Engineer: The target is the SpoIIAA-like protein from Thalassovita mediterranea.

Target sequence: MLTVTKPQENRIDITLSGKIDATTMRQGLDDLLSLSEGITNGVMMYRIPDFAMPSFAAIGVEMTRLPALFGLLTKFDRCAVLTDAAWLKSAAEMKGSLFGGIDIKAFDLDQNEEAEAWLKA

Starting binder: EDKKEIMKKFLRIMQEKIVEFLKKKGDDERLKIIRKLFNEVLKAIDDSDDEDKYEEIFYKVYAIFPI

Folding the sequences together gives this model.
Amino acid sequence: MLTVTKPQENRIDITLSGKIDATTMRQGLDDLLSLSEGITNGVMMYRIPDFAMPSFAAIGVEMTRLPALFGLLTKFDRCAVLTDAAWLKSAAEMKGSLFGGIDIKAFDLDQNEEAEAWLKA
Amino acid sequence: EDKKEIMKKFLRIMQEKIVEFLKKKGDDERLKIIRKLFNEVLKAIDDSDDEDKYEEIFYKVYAIFPI
Repeated sequence: MLTVTKPQENRIDITLSGKIDATTMRQGLDDLLSLSEGITNGVMMYRIPDFAMPSFAAIGVEMTRLPALFGLLTKFDRCAVLTDAAWLKSAAEMKGSLFGGIDIKAFDLDQNEEAEAWLKA
Repeated sequence: EDKKEIMKKFLRIMQEKIVEFLKKKGDDERLKIIRKLFNEVLKAIDDSDDEDKYEEIFYKVYAIFPI
């Protein structure tokens, strides 16, 4: 499951759960890019309750969108990543350190209020 | 192609796209970090003789770059 919503102006919510095939990846990434049009100084909440590696076909779809996805990072000031997987927390914070211009902070899945408060700070 | 070679191919494509992005930004310091990181990752995968080991390395690097 890959779900992308825009609950508020300049706010994107993403949920990634389970294995993603090429059709689901294409739909979710196109929705993400479309909903993010015109965003500046946005915030993102990214929930990963159950990570599974996408199919190779889905990863191929993701690779075709990489230039646009990296451009997307400039639209957001903060991204809260909610997951209980320690290795995903480390990866998310490393991404923020590598790219700069966006603060990425990891939270446990049950820390919704902390993540919401941090996104608004 | 076997699974290791497919994973290495995806990592090289990923590296290429990140380098292209950072070059457009003129961020030479991050370019050095990215090149070093991907060189070390590709070598670690290539040196791994255990599927679980090189898959774990790939998953960790892939997780850095999904949205």

Analyst: All structures and binding effects discussed here are predicted rather than measured.

Engineer: What does F10R, in the binder's first helix, do?

Analyst: It is predicted to impair binding. Neither this candidate nor the starting design can be placed reliably on the target, so contacts cannot explain why. The starting design remains the parent, the best design so far.

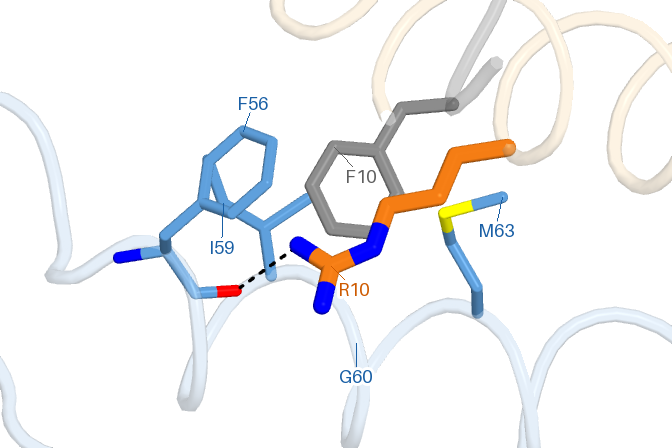
F10R near target Phe56, Ile59, Gly60 and Met63, with the old side chain gray, the new one orange and target residues blue. Here and below, any dashes link polar atoms that lie close in one sampled model; the text counts only contacts that most of the models share.

Engineer: And Y62N, in the third helix?

Analyst: Predicted affinity falls, so Tyr62 stays. An aromatic ring gives way to a small amide, but with no dependable pose for either design, the cause is unclear.

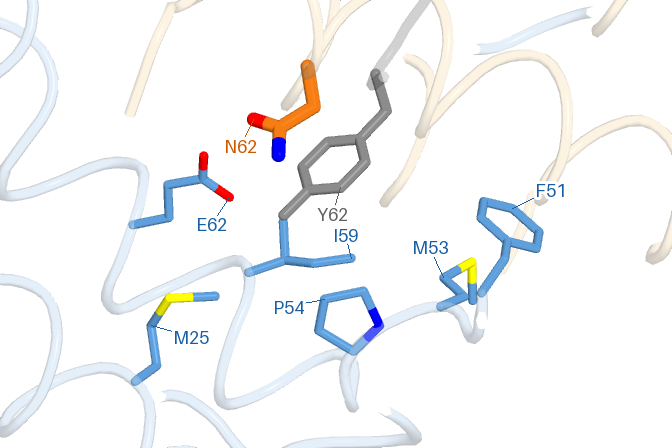
Y62N with target Met25, Phe51, Met53, Pro54, Ile59 and Glu62.

Engineer: What about Y59K, on the same helix?

Analyst: This candidate is a better predicted binder and becomes the parent. A defined pose appears, with binder Lys59 against target Phe51, Met53 and Trp87. Lysine's flexible hydrocarbon stem may fit that nonpolar patch more easily than a rigid ring, leaving its charge in water.

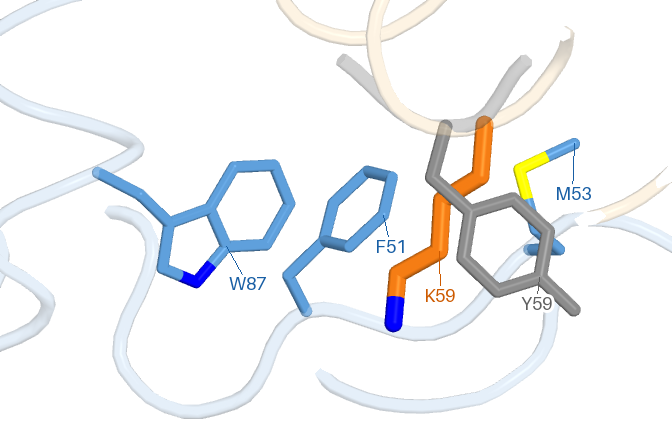
Y59K beside target Phe51, Met53 and Trp87.

Engineer: How does I6G fare in the first helix?

Analyst: Predicted binding is reduced, and Ile6 is kept. It only grazes target Phe56, yet with glycine the binder's placement becomes uncertain. Glycine's flexibility may weaken the helix.

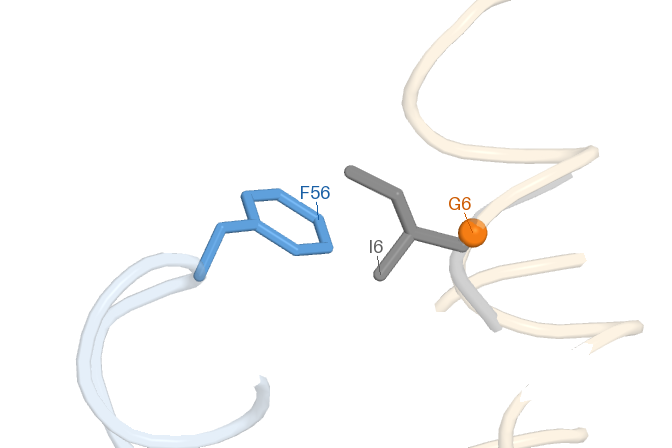
I6G laid onto the parent's pose, near target Phe56.

Engineer: Suppose K9Y in the first helix comes with F58W and A63F in the third.

Analyst: Predicted binding is essentially unchanged, so the parent stands. Binder position 9 loses target Met63, and position 58 keeps target Met53 but loses Ile59. Where binder Ala63 touches target Trp87, phenylalanine instead reaches Ile48, Leu88, Ala91 and Ala92. Binder Phe10 also shifts partners. Gains and losses may cancel.

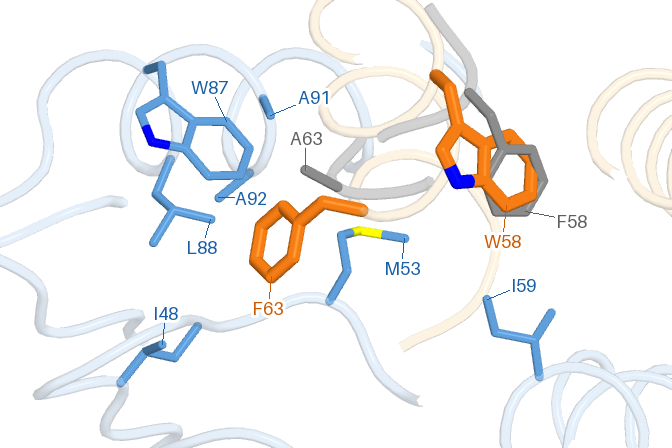
A63F and F58W among target Ile48, Met53, Ile59, Trp87, Leu88, Ala91 and Ala92.

Engineer: What of K3F and F10M in the first helix, with I67Y at the tail?

Analyst: Predicted affinity falls sharply, and all are discarded. In the parent, Lys3 rests on target Phe56, Phe10 on target Ile59, Glu62, Met63 and Leu66, and Ile67 on target Leu69. The candidate has no reliable pose, and no single mutation can be blamed.

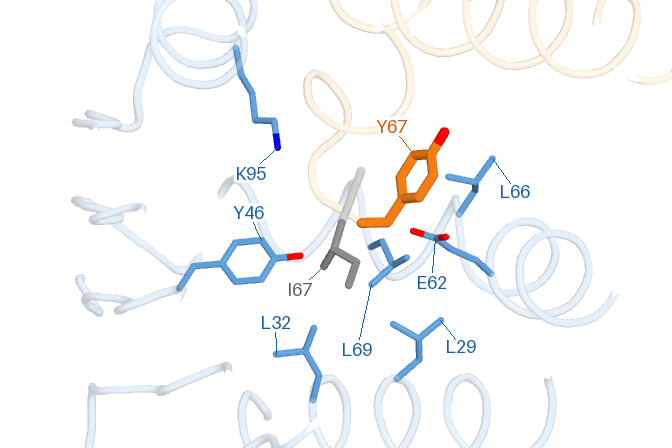
I67Y with target Leu29, Leu32, Tyr46, Glu62, Leu66, Leu69 and Lys95.

Engineer: And I34V, in the second helix?

Analyst: Predicted affinity stays about level, and Ile34 remains. The shorter valine only brushes target Leu98, where isoleucine packs against it, suggesting that this contact tolerates a little trimming.

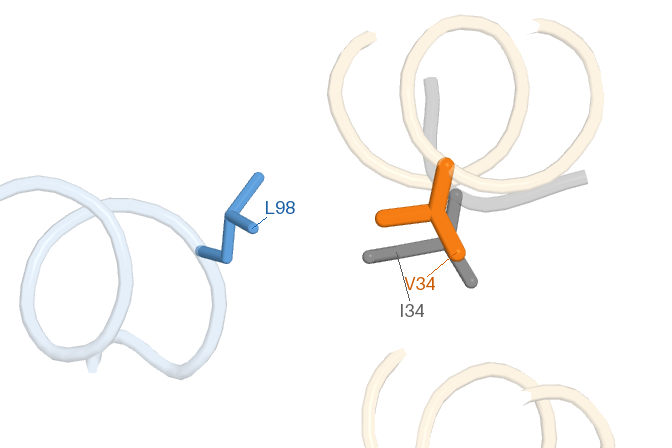
I34V beside target Leu98.

Engineer: How about F10L, I33M and E55K, one in each helix?

Analyst: By the model, this candidate is about as likely to bind as the parent, which stays. Binder Leu10 keeps only target Ile59 among phenylalanine's partners, Met33 settles onto target Leu98, and position 55 loses a glancing contact with target Phe56. The added methionine packing might offset the smaller leucine.

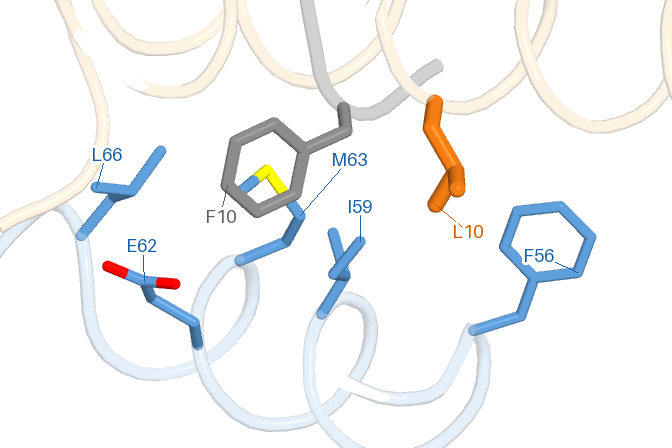
F10L with target Phe56, Ile59, Glu62, Met63 and Leu66.

Engineer: What if F10L comes with I34S and I67E?

Analyst: That makes a far poorer predicted binder, with no settled pose, and it is dropped. F10L is tolerated in the previous combination, so suspicion falls on the polar serine and charged glutamate, which replace isoleucines lying against target Leu98 and Leu69. Their effects are not separated, though.

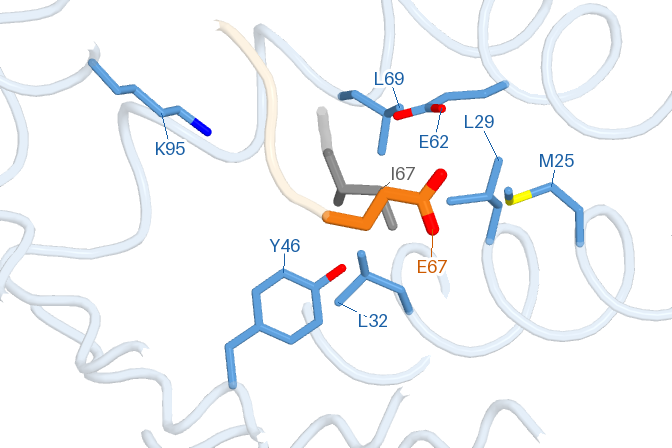
I67E with target Met25, Leu29, Leu32, Tyr46, Glu62, Leu69 and Lys95.

Engineer: And F10Y and Y62M, with R30K in the second helix?

Analyst: Predicted binding is greatly reduced, so the parent holds. Its Arg30 hydrogen-bonds to the backbone of target Ser97 and Leu98. Its Tyr62 lies against target Phe51, Met53 and Pro54 and hydrogen-bonds to Glu62. Lysine offers fewer donors, methionine lacks the ring and hydroxyl, and Tyr10 brings a hydroxyl to a largely nonpolar patch. Any of these might explain why the pose becomes uncertain.

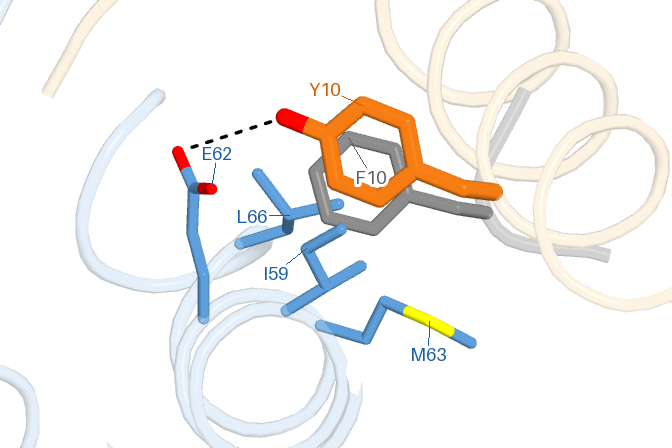
F10Y near target Ile59, Glu62, Met63 and Leu66.

Engineer: What does E16R do in the first helix?

Analyst: Predicted affinity rises sharply, giving a new parent. Neither side chain touches the target consistently, so direct contact does not explain it. Elsewhere, binder Ile6 and Phe10 gain target Phe56, and Phe10 also picks up Gly60 while leaving target Glu62 and Leu66. The same shift accompanies K9Y, F58W and A63F without benefit, so the charge reversal may act in some other way.

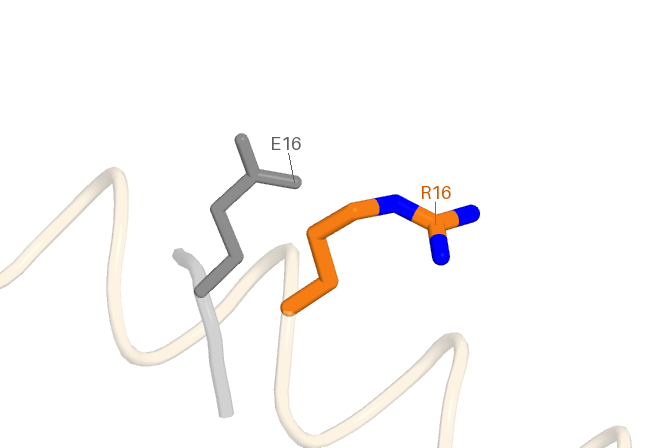
E16R, with no target residue close enough to draw.

Engineer: How do K17D and K25R, farther along that helix, fare?

Analyst: Together they are predicted to improve binding, and both carry forward. Binder Asp17 keeps target Leu66 and Pro67 and adds Phe70. Arg25, like lysine, hydrogen-bonds to the backbone of target Phe99. Binder Met14 gains target Leu66, while Ile67 trades a backbone hydrogen bond to target Glu62 for packing against Leu16 and Phe51. Broader nonpolar contact may be the benefit, but neither mutation can take sole credit.

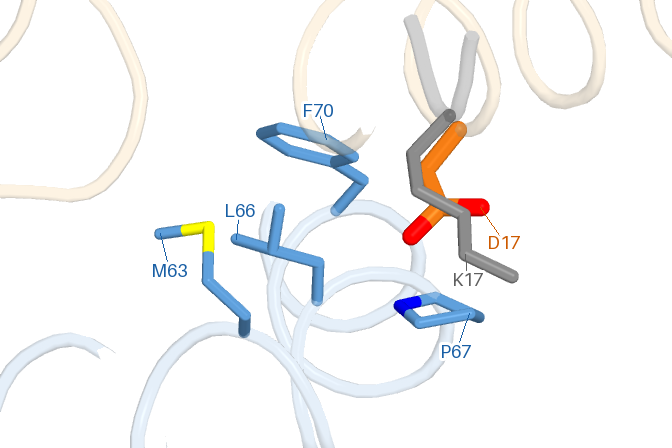
K17D beside target Met63, Leu66, Pro67 and Phe70.

Engineer: Then what about R25T?

Analyst: Predicted binding is about the same, and Arg25 stays. Threonine loses the hydrogen bond to target Phe99, while binder Phe21 gains target Leu73. That bond seems dispensable, or the new packing compensates.

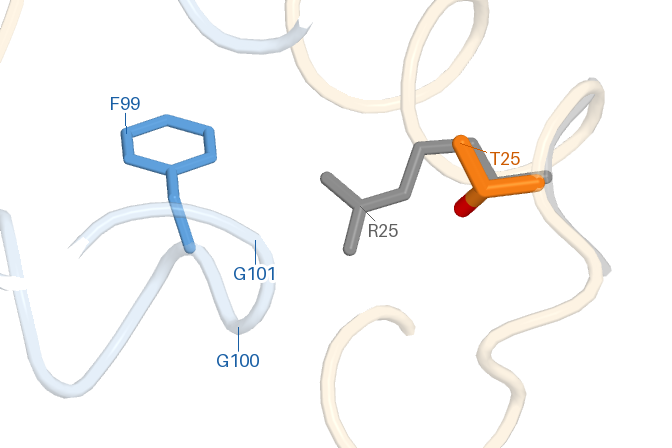
R25T near target Phe99, Gly100 and Gly101.

Engineer: What happens with K8M and A18 in place of Ile18, that is I18A, in the first helix, plus P66L in the third?

Analyst: The candidate is more likely to bind, by the model, and becomes the parent. Binder position 8 still has no lasting contact, Ala18 keeps target Phe70 and Phe99, and binder Leu66 keeps target Glu62 and Met63. Around them, binder Phe21 gains target Leu73, Leu22 gains target Phe99, and Ile67 swaps target Leu16 for Tyr46. Alanine might let the helix sit closer, or losing proline might free the tail, but neither is tested alone.

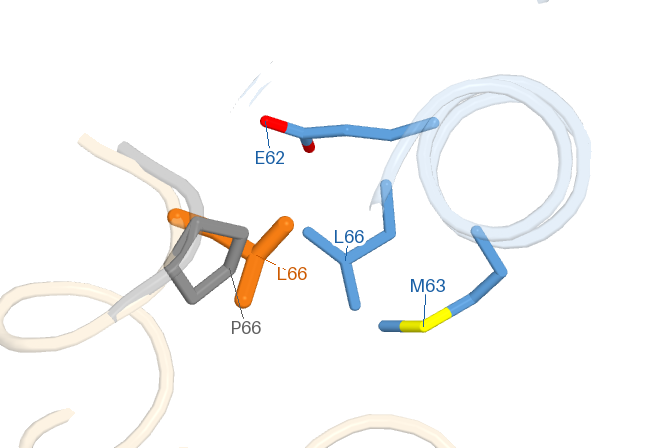
P66L with target Glu62, Met63 and Leu66.

Engineer: And R25H, R30L and A63V, across the three helices?

Analyst: Predicted affinity falls, and none is kept. The parent's Arg25 and Arg30 hydrogen-bond to the target backbone from Ser97 through Gly100. His25 instead touches target Thr74, and Leu30 only packs against target Leu98. Binder Val63 adds target Phe51 as Tyr62 loses it. Since R25T is tolerated earlier, losing Arg30 or crowding Tyr62 seems a likelier cause than losing Arg25 alone.

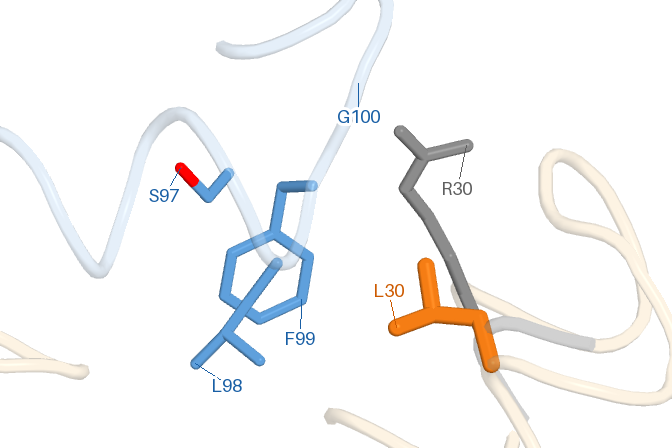
R30L beside target Ser97, Leu98, Phe99 and Gly100.

Engineer: What about M7I and K9R in the first helix, with F65I in the third?

Analyst: Predicted binding is improved, and all three join the parent. Binder position 7 stays on target Phe56, and position 9 has no steady partner either way. Ile65 keeps target Phe99, exchanges Leu98 for Phe70 and forms a backbone hydrogen bond to target Lys95. Binder Ile34 gains target Phe99, though Arg30 loses its bond to Leu98. The smaller residue at 65 may seat the helix end better, but the gain belongs to the set.

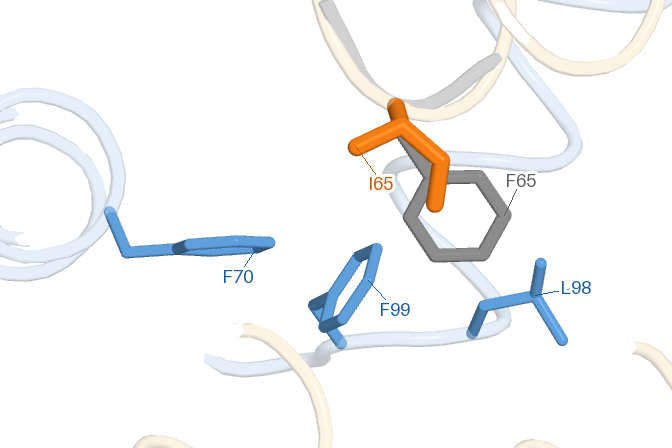
F65I among target Phe70, Leu98 and Phe99.

Engineer: How does K23R fare in the first helix?

Analyst: Predicted affinity hardly moves, so Lys23 stays. That fits a swap that preserves charge at a position with no regular target contact.

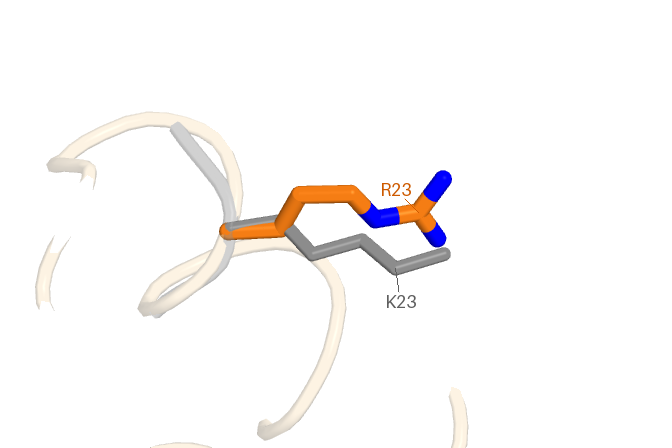
K23R, with no target residue near enough to show.

Engineer: And D2L near the N-terminus, L31A in the second helix and L66V in the third?

Analyst: This is a comparable predicted binder, and the parent is retained. Binder positions 2 and 31 stay off the interface, and Val66 keeps target Glu62, Met63 and Leu66, so a smaller aliphatic group appears sufficient there. Binder Arg30 trades packing for a backbone hydrogen bond at target Leu98, and Ile34 loses target Phe99.

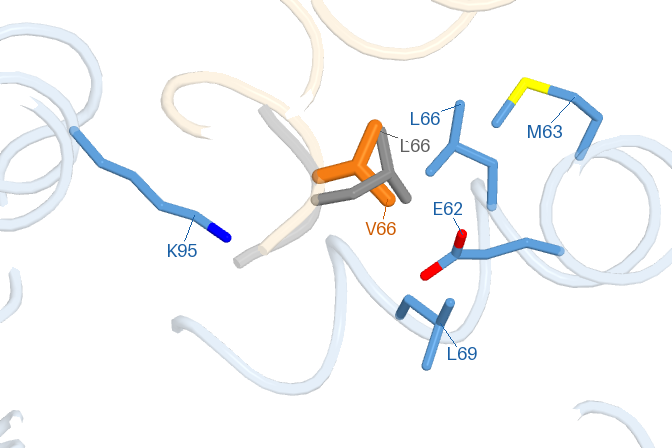
L66V with target Glu62, Met63, Leu66, Leu69 and Lys95.

Engineer: Which design is best overall?

Analyst: The current parent, which carries M7I, K8M, K9R, E16R, K17D, I18A, K25R, Y59K, F65I and P66L. It is a far better predicted binder than the start, with a confidently modelled interface.

Final binder: EDKKEIIMRFLRIMQRDAVEFLKKRGDDERLKIIRKLFNEVLKAIDDSDDEDKYEEIFKKVYAIILI

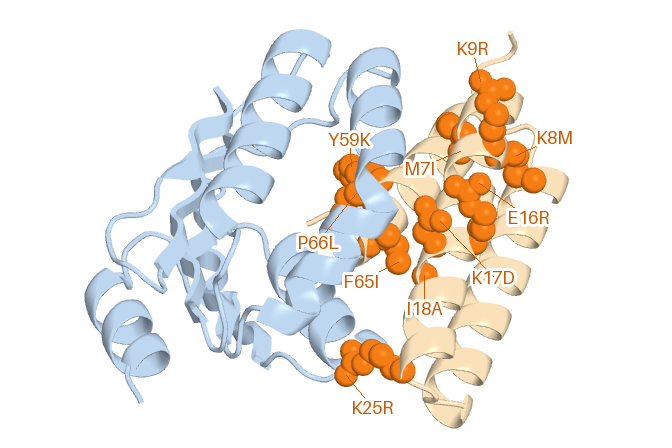
The final complex, with the target pale blue, the binder pale orange and side chains that differ from the start as orange spheres.

Engineer: What does this target want from a binder?

Analyst: The predictions favor broad nonpolar coverage supported by hydrogen bonds. On the binder's first helix, Ile6, Ile7 and Phe10 cover target Phe56, Met14 meets target Met63 and Leu66, and small Ala18 and aromatic Phe21 meet target Phe70 and Phe99. Arginine is strongly favored over glutamate at binder position 16, despite lacking a steady contact. On the second helix, the favored design has Arg30 bonding to the target backbone and an aliphatic residue at 34 against target Leu98.

On the third helix, the predictions favor lysine over tyrosine at 59 and tyrosine at 62, both against target Phe51 and Met53. Aliphatic side chains suit binder positions 65 to 67, where the backbone bonds to target Lys95.

They disfavor glycine at binder position 6 and, in the starting design, arginine at 10 or asparagine at 62. Replacing Arg30 or putting polar groups at 34 and 67 also looks risky, though that evidence comes only from combined mutations.